Side-chain swaps in a nanobody against a FaeA/PapI family regulator

The target is a FaeA/PapI family transcriptional regulator from Enterobacteriaceae: MNTSSLLPWPQPAHSYNSEQTRLNHKMMTILNVIVNADKDGVTTRHVSDQCDMSIYSARNWLMKLEEEGHIHHETVGTRKTLWFLNRD

The starting nanobody, numbered sequentially along its chain: EVQLVESGGGVVQPGGSLRLSCVASRIDVGLTIMAWYRQTPGNQRDWLATINLDGNSNYADSVKGRFTVSRDNAKNTVYLQMNSLRPEDTALYYCRDLINRYWGQGTLVTVSS

Predicted starting complex, target first:
Amino acid sequence: MNTSSLLPWPQPAHSYNSEQTRLNHKMMTILNVIVNADKDGVTTRHVSDQCDMSIYSARNWLMKLEEEGHIHHETVGTRKTLWFLNRD
Amino acid sequence: EVQLVESGGGVVQPGGSLRLSCVASRIDVGLTIMAWYRQTPGNQRDWLATINLDGNSNYADSVKGRFTVSRDNAKNTVYLQMNSLRPEDTALYYCRDLINRYWGQGTLVTVSS
């Protein structure tokens, strides 16, 4: 079963932007958390907590969002990863 | 094709106000993350404001308290209300769909003393 059918966001039958309609509920929920953090960024744990998912699942979704160019990460100190919305 | 069309720019005195509009076609402004940017000659586009999926907004420090972003889903339009304008606000103003990475063509705001 396609998990995208459970999204709270509307899913049009025909999309002007078919690639945008491929962002599932989890990806959109994560983006919303990152946007709300503004310039402070979010840790992977903050995402996992806010989006009610395992830290492993959150990391995988965050890496996919970064691969698609929606977010980027920075390492703070030796081990802290912060995720930020791409604005450029 | 997706189009973002900004309007509402013009010439205004310092301390004045303008409201910019961004009318979108072929995307739903309520299902994406919309933002406003501005650009002066020789510089990169500077982020100003973002309106997210749940309607919350964020602002660059340079405009916080003076500019307000809002959205009217029925008109598929995003607005930037600009108050207390200063000469340094003179720029070409763009709206952008951050998720789908579309830009408008811009509307010019000139704040002249």

Nothing here rests on measured binding; every structure and every effect is a prediction.

1. The first mutant is Ile33→Phe/Asn58→Ile. In CDR1, Ile33 rests on target Val35; in CDR2, Asn58 hydrogen-bonds to the Val35 backbone and lies against Asp38. When these swaps enter the starting design, predicted binding improves, and this becomes the current lead. The binder shifts, with Phe33 spanning target Met28, Leu31, Asn32 and Val35, and Ile58 against Val35 and Asp38. Fuller burial of this largely nonpolar helical face probably helps, though neither swap can be credited alone.

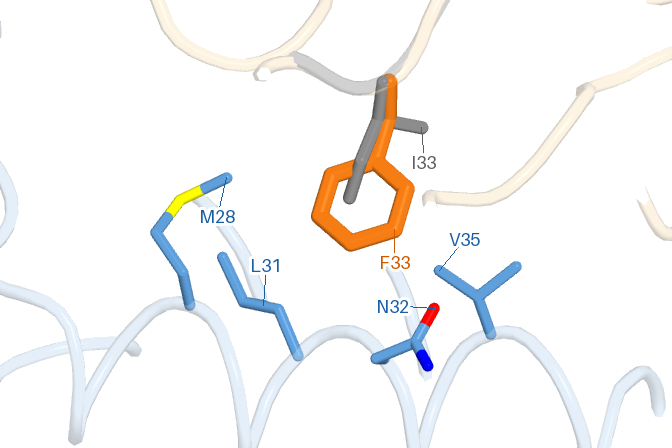
Ile33→Phe beside target Met28, Leu31, Asn32 and Val35, with the old side chain gray, the new one orange and target residues blue. The close-ups each come from a single predicted structure, whose polar contacts are dashed; only those that persist from model to model count as bonds in the text.

2. Asn52→Ala shortens a CDR2 residue that contacts target Asn32 and hydrogen-bonds to Asn36. Given this swap, the model expects much stronger binding, and it is carried forward. Ala52 only grazes Asn32, Val35 and Asn36, but the binder resettles so that its Asp54 and Asn56 both hydrogen-bond to target Asn36. The smaller side chain seems to let the loop sit better against the helix.

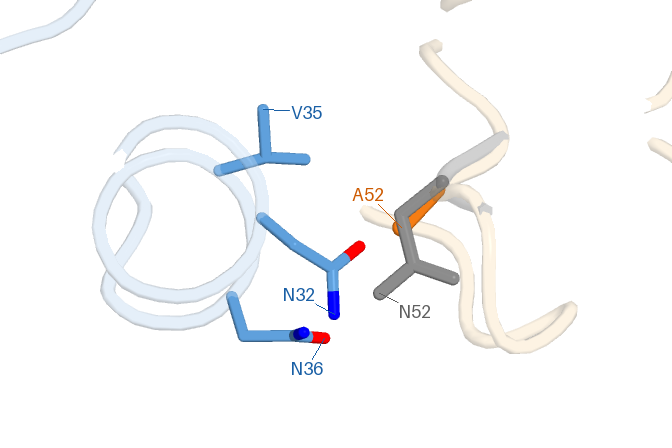
Asn52→Ala near target Asn32, Val35 and Asn36.

3. Next comes Arg26→Ser/Asp54→Leu. Arg26, in CDR1, brushes target Tyr16 and Asn17, while Asp54 makes its hydrogen bond to Asn36. For this mutant, predicted affinity falls far below that of the current lead. In the shifted complex, Ser26 has no lasting contact and Leu54 just reaches target Asn32. Leucine's side chain cannot replace the hydrogen bond, but losing the arginine may matter as much.

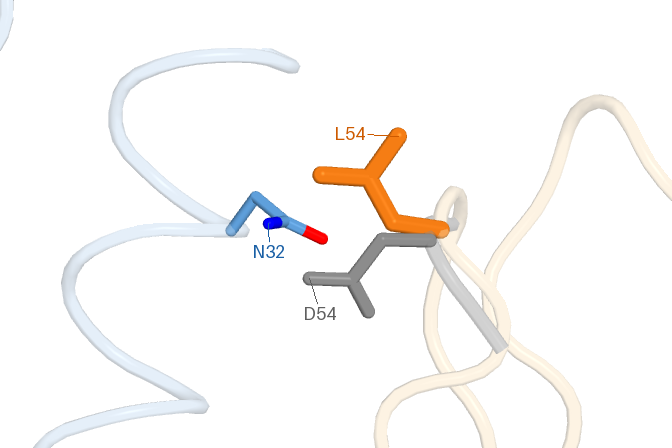
Asp54→Leu beside target Asn32.

4. Leu53→Gln changes a CDR2 residue that lies against target Trp9 and Met28 and hydrogen-bonds to Asn32 through the backbone. The binder carrying it is predicted to underperform the current lead by a wide margin. Gln53 keeps Met28 and hydrogen-bonds to Asn32 but loses Trp9, while binder Asp54 moves from Asn36 to Asn32. A polar amide is probably a poor substitute for leucine against this greasy surface.

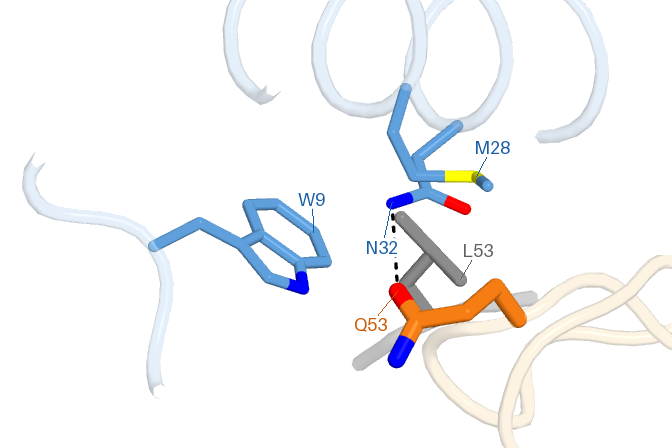
Leu53→Gln with target Trp9, Met28 and Asn32.

5. In Leu31→Val/Tyr102→Met, the binder's Leu31 in CDR1 starts against target Pro12, and Tyr102 in CDR3 skims Glu19. With the binder modified this way, computed affinity holds about steady, and the current lead stays. The binding position adjusts, leaving Val31 in faint contact with target Met28 and Met102 without a regular partner. Both original contacts look dispensable, unless the swaps offset each other.

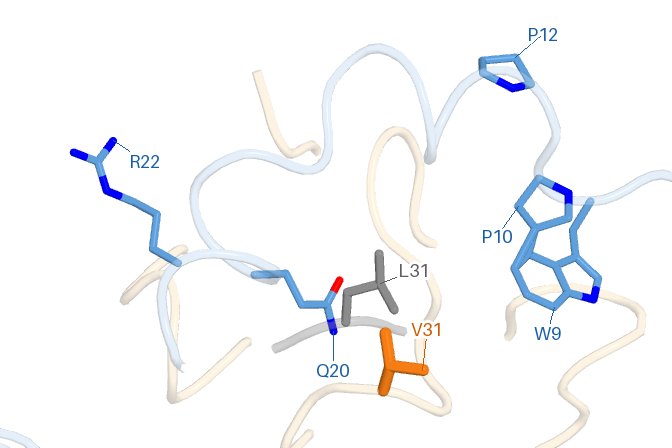
Binder Leu31→Val with target Trp9, Pro10, Pro12, Gln20 and Arg22.

6. Asp28→Gly/Tyr59→Met alters two peripheral residues: Asp28 in CDR1 grazes target Pro12 and Ala13, and Tyr59 in CDR2 grazes Asp38. After these swaps, the binder is expected to hold the target more tightly, and it becomes the current lead. Gly28 makes no steady contact, and Met59 still only brushes Asp38. As the binder moves, its Ile58 gains target Asn36 and its Asp54 loses the hydrogen bond there. The benefit may be indirect, since the swapped residues' own contacts do not explain it.

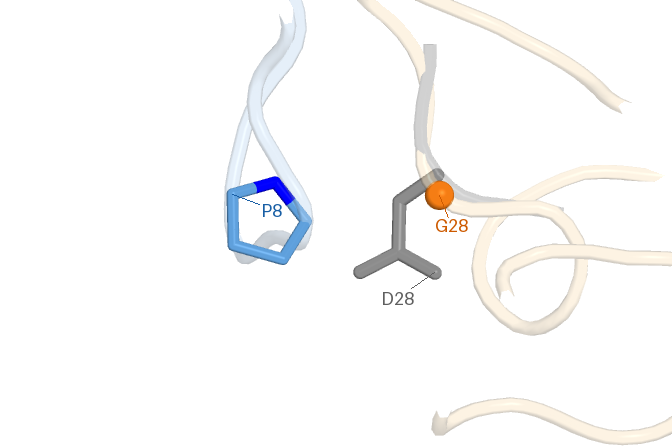
Asp28→Gly with target Pro8.

7. Leu53→Ile moves the branch point of a side chain that now rests on target Met28 and Asn32, with a backbone hydrogen bond to the latter. When it is introduced into the current lead, predicted binding declines steeply. Ile53 retains Met28 and the hydrogen bond but no longer nestles against Asn32. The binder shifts, its Ile58 leaving target Asn36 and its Arg101 losing a hydrogen bond to the Gly69 backbone. Shape apparently matters here as well as hydrophobicity.

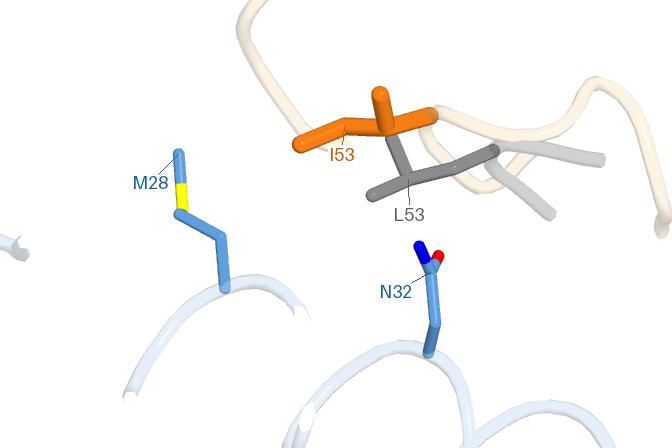
Leu53→Ile beside target Met28 and Asn32.

8. Ile27→Arg/Arg101→Asn pairs CDR1 with CDR3. Ile27 lightly touches target Pro12, and Arg101 hydrogen-bonds to the backbone of Glu68 and Gly69. Given these swaps, the model expects greatly diminished binding. It cannot place the binder reliably, so there are no new contacts to read. Asparagine may be too short to reach the backbone groups at the end of that helix, though Arg27 could also be responsible.

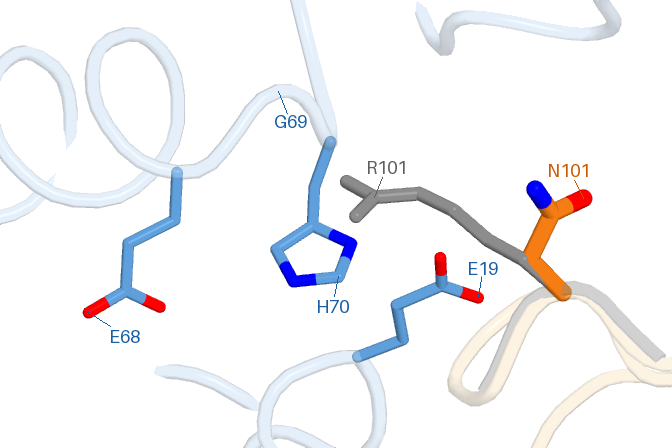
Arg101→Asn with target Glu19, Glu68, Gly69 and His70.

9. Leu53→Ser puts a small hydroxyl side chain where leucine covers target Met28 and Asn32. For this mutant, predicted affinity drops sharply relative to the current lead. No dependable binding arrangement emerges. Serine could in principle keep the backbone hydrogen bond, so the likelier problem is the missing nonpolar bulk against Met28.

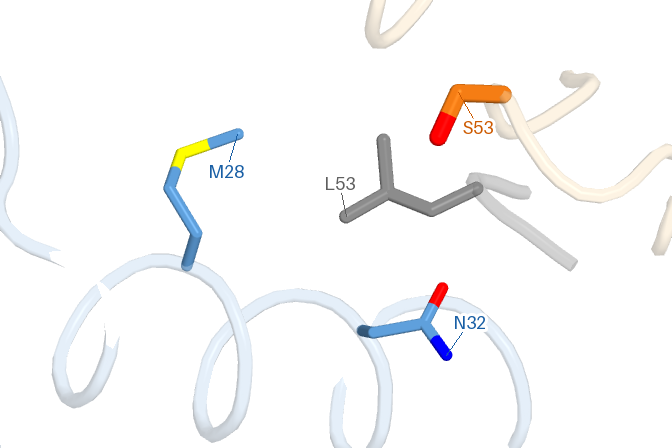
Leu53→Ser beside target Met28 and Asn32.

10. Phe33→Arg/Asn56→Thr replaces the ring lying across target Met28, Leu31, Asn32 and Val35, along with the CDR2 amide that hydrogen-bonds to Asn36. This mutant is predicted to bind far less well than the current lead, and its position on the target is uncertain. Arginine would bring a charge onto a mostly hydrophobic patch, and threonine may fall short of Asn36. Either could account for the loss.

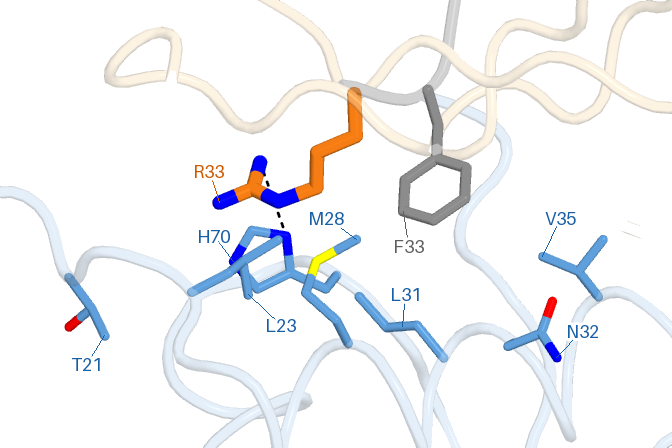
Phe33→Arg with target Thr21, Leu23, Met28, Leu31, Asn32, Val35 and His70.

11. Leu53→Glu places a carboxylate at the contact with target Met28 and Asn32. With this modification, computed affinity falls a long way, and the model settles on no convincing complex. Burying a charge beside methionine would mean shedding water without gaining an ionic partner, a plausible cost on top of losing leucine's fit.

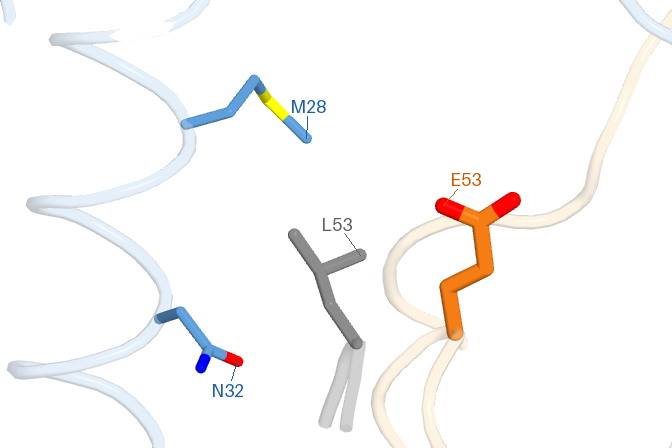
Leu53→Glu beside target Met28 and Asn32.

12. In Ala52→Trp/Asp54→Gln, both original residues sit lightly on the helix, Ala52 by target Asn32, Val35 and Asn36, and Asp54 by Asn32 and Asn36. After these swaps, the binder is expected to hold on much more loosely than the current lead, with no trustworthy placement. An indole probably lacks room where trimming asparagine helped, although the effect of Gln54 cannot be separated out.

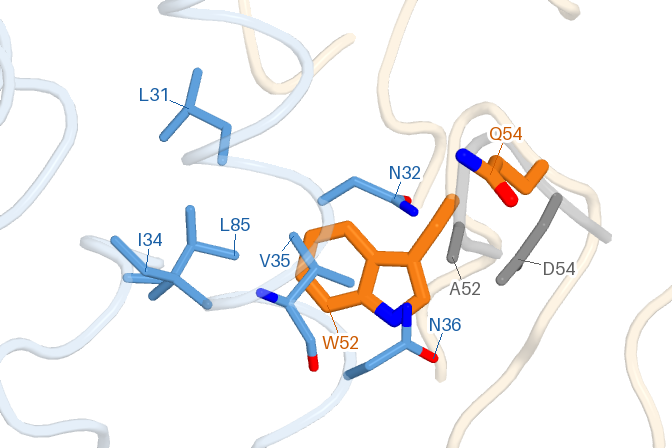
Ala52→Trp/Asp54→Gln with target Leu31, Asn32, Ile34, Val35, Asn36 and Leu85.

13. Leu53→Phe/Asp54→Ser changes the leucine on target Met28 and Asn32 and the aspartate that skims Asn32 and Asn36. When the pair is introduced, predicted binding weakens markedly, and the geometry of the complex is left unresolved. Phenylalanine stays hydrophobic, but its broad, rigid ring may not fit leucine's space. Ser54 may contribute too.

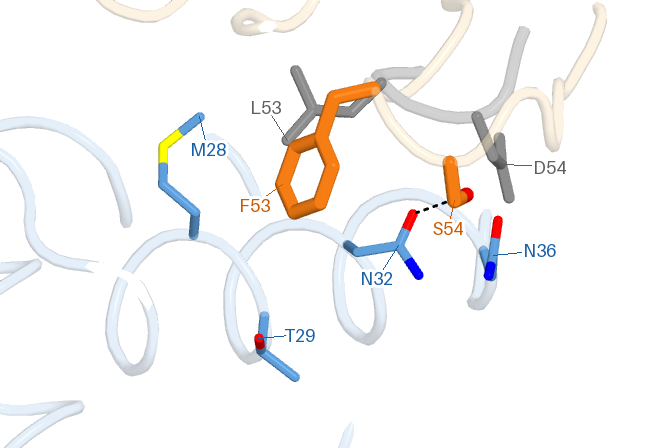
Leu53→Phe/Asp54→Ser with target Met28, Thr29, Asn32 and Asn36.

14. Arg26→Pro affects a CDR1 residue that, in the current lead, only brushes target Pro12 and Ala13. Given this swap, the model expects far poorer binding and offers no reliable docking. Such light contacts hardly explain the drop. Proline might distort the loop's backbone, but the mutant containing Ser26 also fared badly, so the arginine itself may matter.

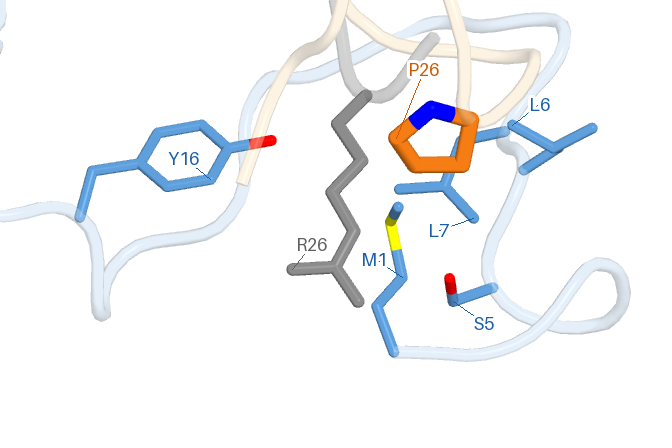
Arg26→Pro with target Met1, Ser5, Leu6, Leu7 and Tyr16.

15. Thr32→Ser/Leu53→Gly trims the binder's Thr32, a CDR1 residue grazing target Met28, and removes the side chain lying on Met28 and Asn32. For this mutant, predicted affinity is far lower than for the current lead, and no well-defined complex is found. Glycine would leave Met28 less covered and loosen CDR2. That agrees with the other Leu53 swaps, though Ser32 is not tested alone.

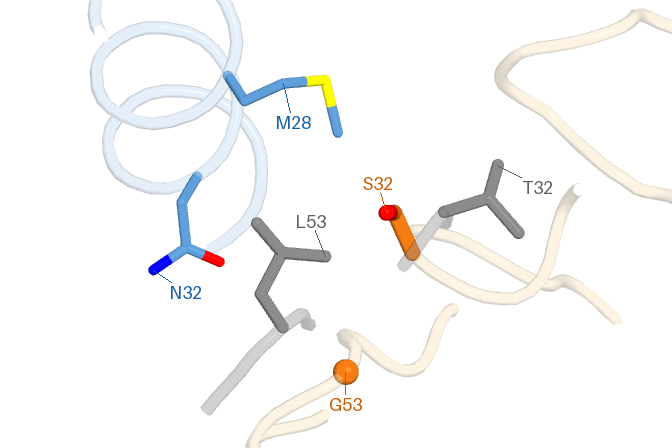
Thr32→Ser/Leu53→Gly beside target Met28 and Asn32.

16. Asn56→His replaces the amide that hydrogen-bonds to target Asn36. The binder carrying it is predicted to fall well short of the current lead. His56 leans on Asn36 without the hydrogen bond, and the binder shifts. Its Ala52 gains target Val35, but Leu53 stops resting on Asn32, Ile58 leaves Asn36, and Ile99 in CDR3 leaves His70. The bulkier ring seems to spoil a polar pairing that helps seat the whole binder.

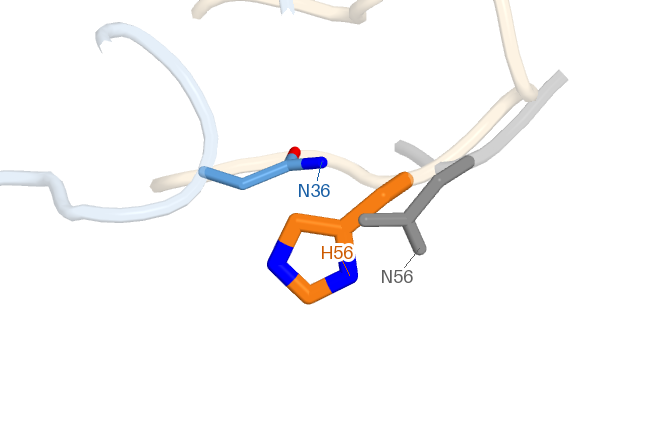
Asn56→His beside target Asn36.

17. Ala52→Tyr puts a phenol ring where a methyl group just reaches target Asn32, Val35 and Asn36. With this modification, computed affinity plunges, and the binder cannot be located with any certainty. Because the swap stands alone, it strengthens the inference from the tryptophan mutant that there is little room between this position and the helix.

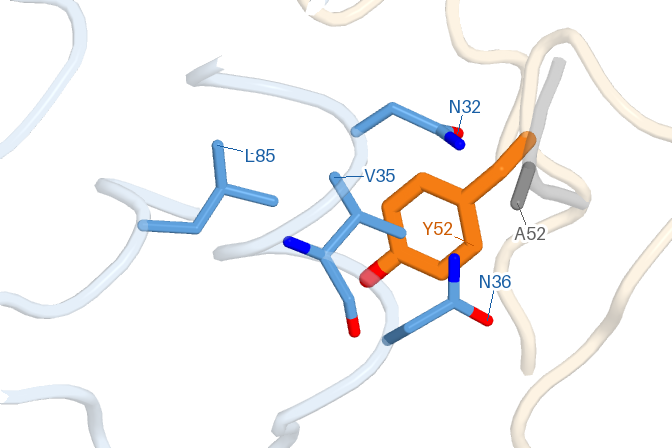
Ala52→Tyr with target Asn32, Val35, Asn36 and Leu85.

18. Ala52→Gly/Ile58→Tyr removes that methyl group and enlarges the residue lying against target Val35, Asn36 and Asp38. After these swaps, the binder is expected to hold the target more loosely than the current lead. Gly52 still grazes Asn32 and Val35. Tyr58 keeps isoleucine's partners and adds a hydrogen bond to Asn36, but in the shifted complex binder Asn56 loses its own. That exchange may be unfavorable, or glycine may make the loop too flexible.

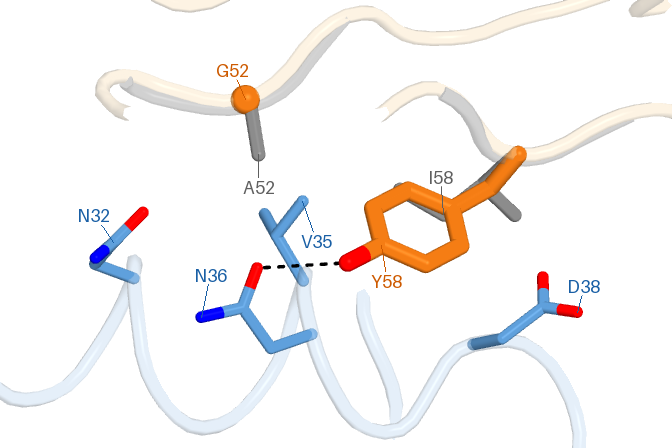
Ala52→Gly/Ile58→Tyr with target Asn32, Val35, Asn36 and Asp38.

The best design overall is mutant 6, which carries Asp28→Gly/Ile33→Phe/Asn52→Ala/Asn58→Ile/Tyr59→Met. It has a confidently modelled interface and is predicted to bind far better than the start.

Its sequence is: EVQLVESGGGVVQPGGSLRLSCVASRIGVGLTFMAWYRQTPGNQRDWLATIALDGNSIMADSVKGRFTVSRDNAKNTVYLQMNSLRPEDTALYYCRDLINRYWGQGTLVTVSS

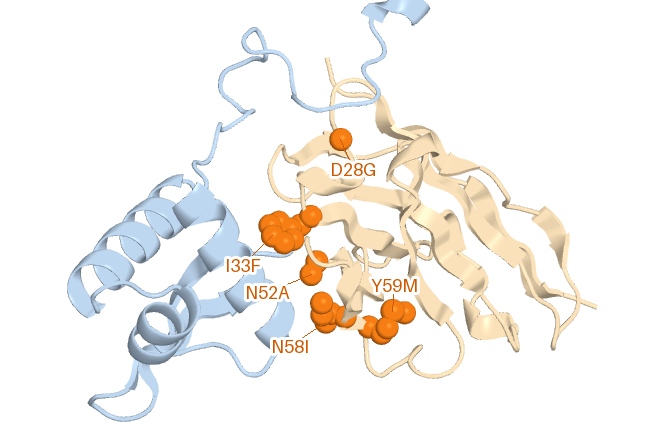
The whole final complex, with the target pale blue, the binder pale orange and the side chains that differ from the start as orange spheres.

The predictions favor a binder that closely covers the target helix from Met28 to Asn36. On the binder, that means an aromatic ring such as Phe33 across the nonpolar patch, leucine specifically at 53 against target Met28 and Asn32, and a hydrophobic residue such as Ile58 by target Val35, although the evidence for 33 and 58 comes from paired swaps. Position 52 does best small, as alanine, and position 56 as an asparagine that hydrogen-bonds to target Asn36.

Around this core, CDR3 lays Ile99 on target Leu23 and His70, and hydrogen-bonds Arg101 to the Glu68 and Gly69 backbone and Arg96 to that of Asp88. From the framework, Tyr37 and Trp47 flank target Arg87, Asp61 forms a salt bridge with Lys39, and Asn73 touches Trp9. None of these is swapped alone, so their importance is inferred mainly from the structure.

The predictions argue against bulk at binder position 52, histidine at 56, proline at 26 and every replacement tried for Leu53, even isoleucine. Charged side chains facing the Met28 patch also look unfavorable, and a new hydrogen bond seems to offer little when it comes at the cost of the existing fit.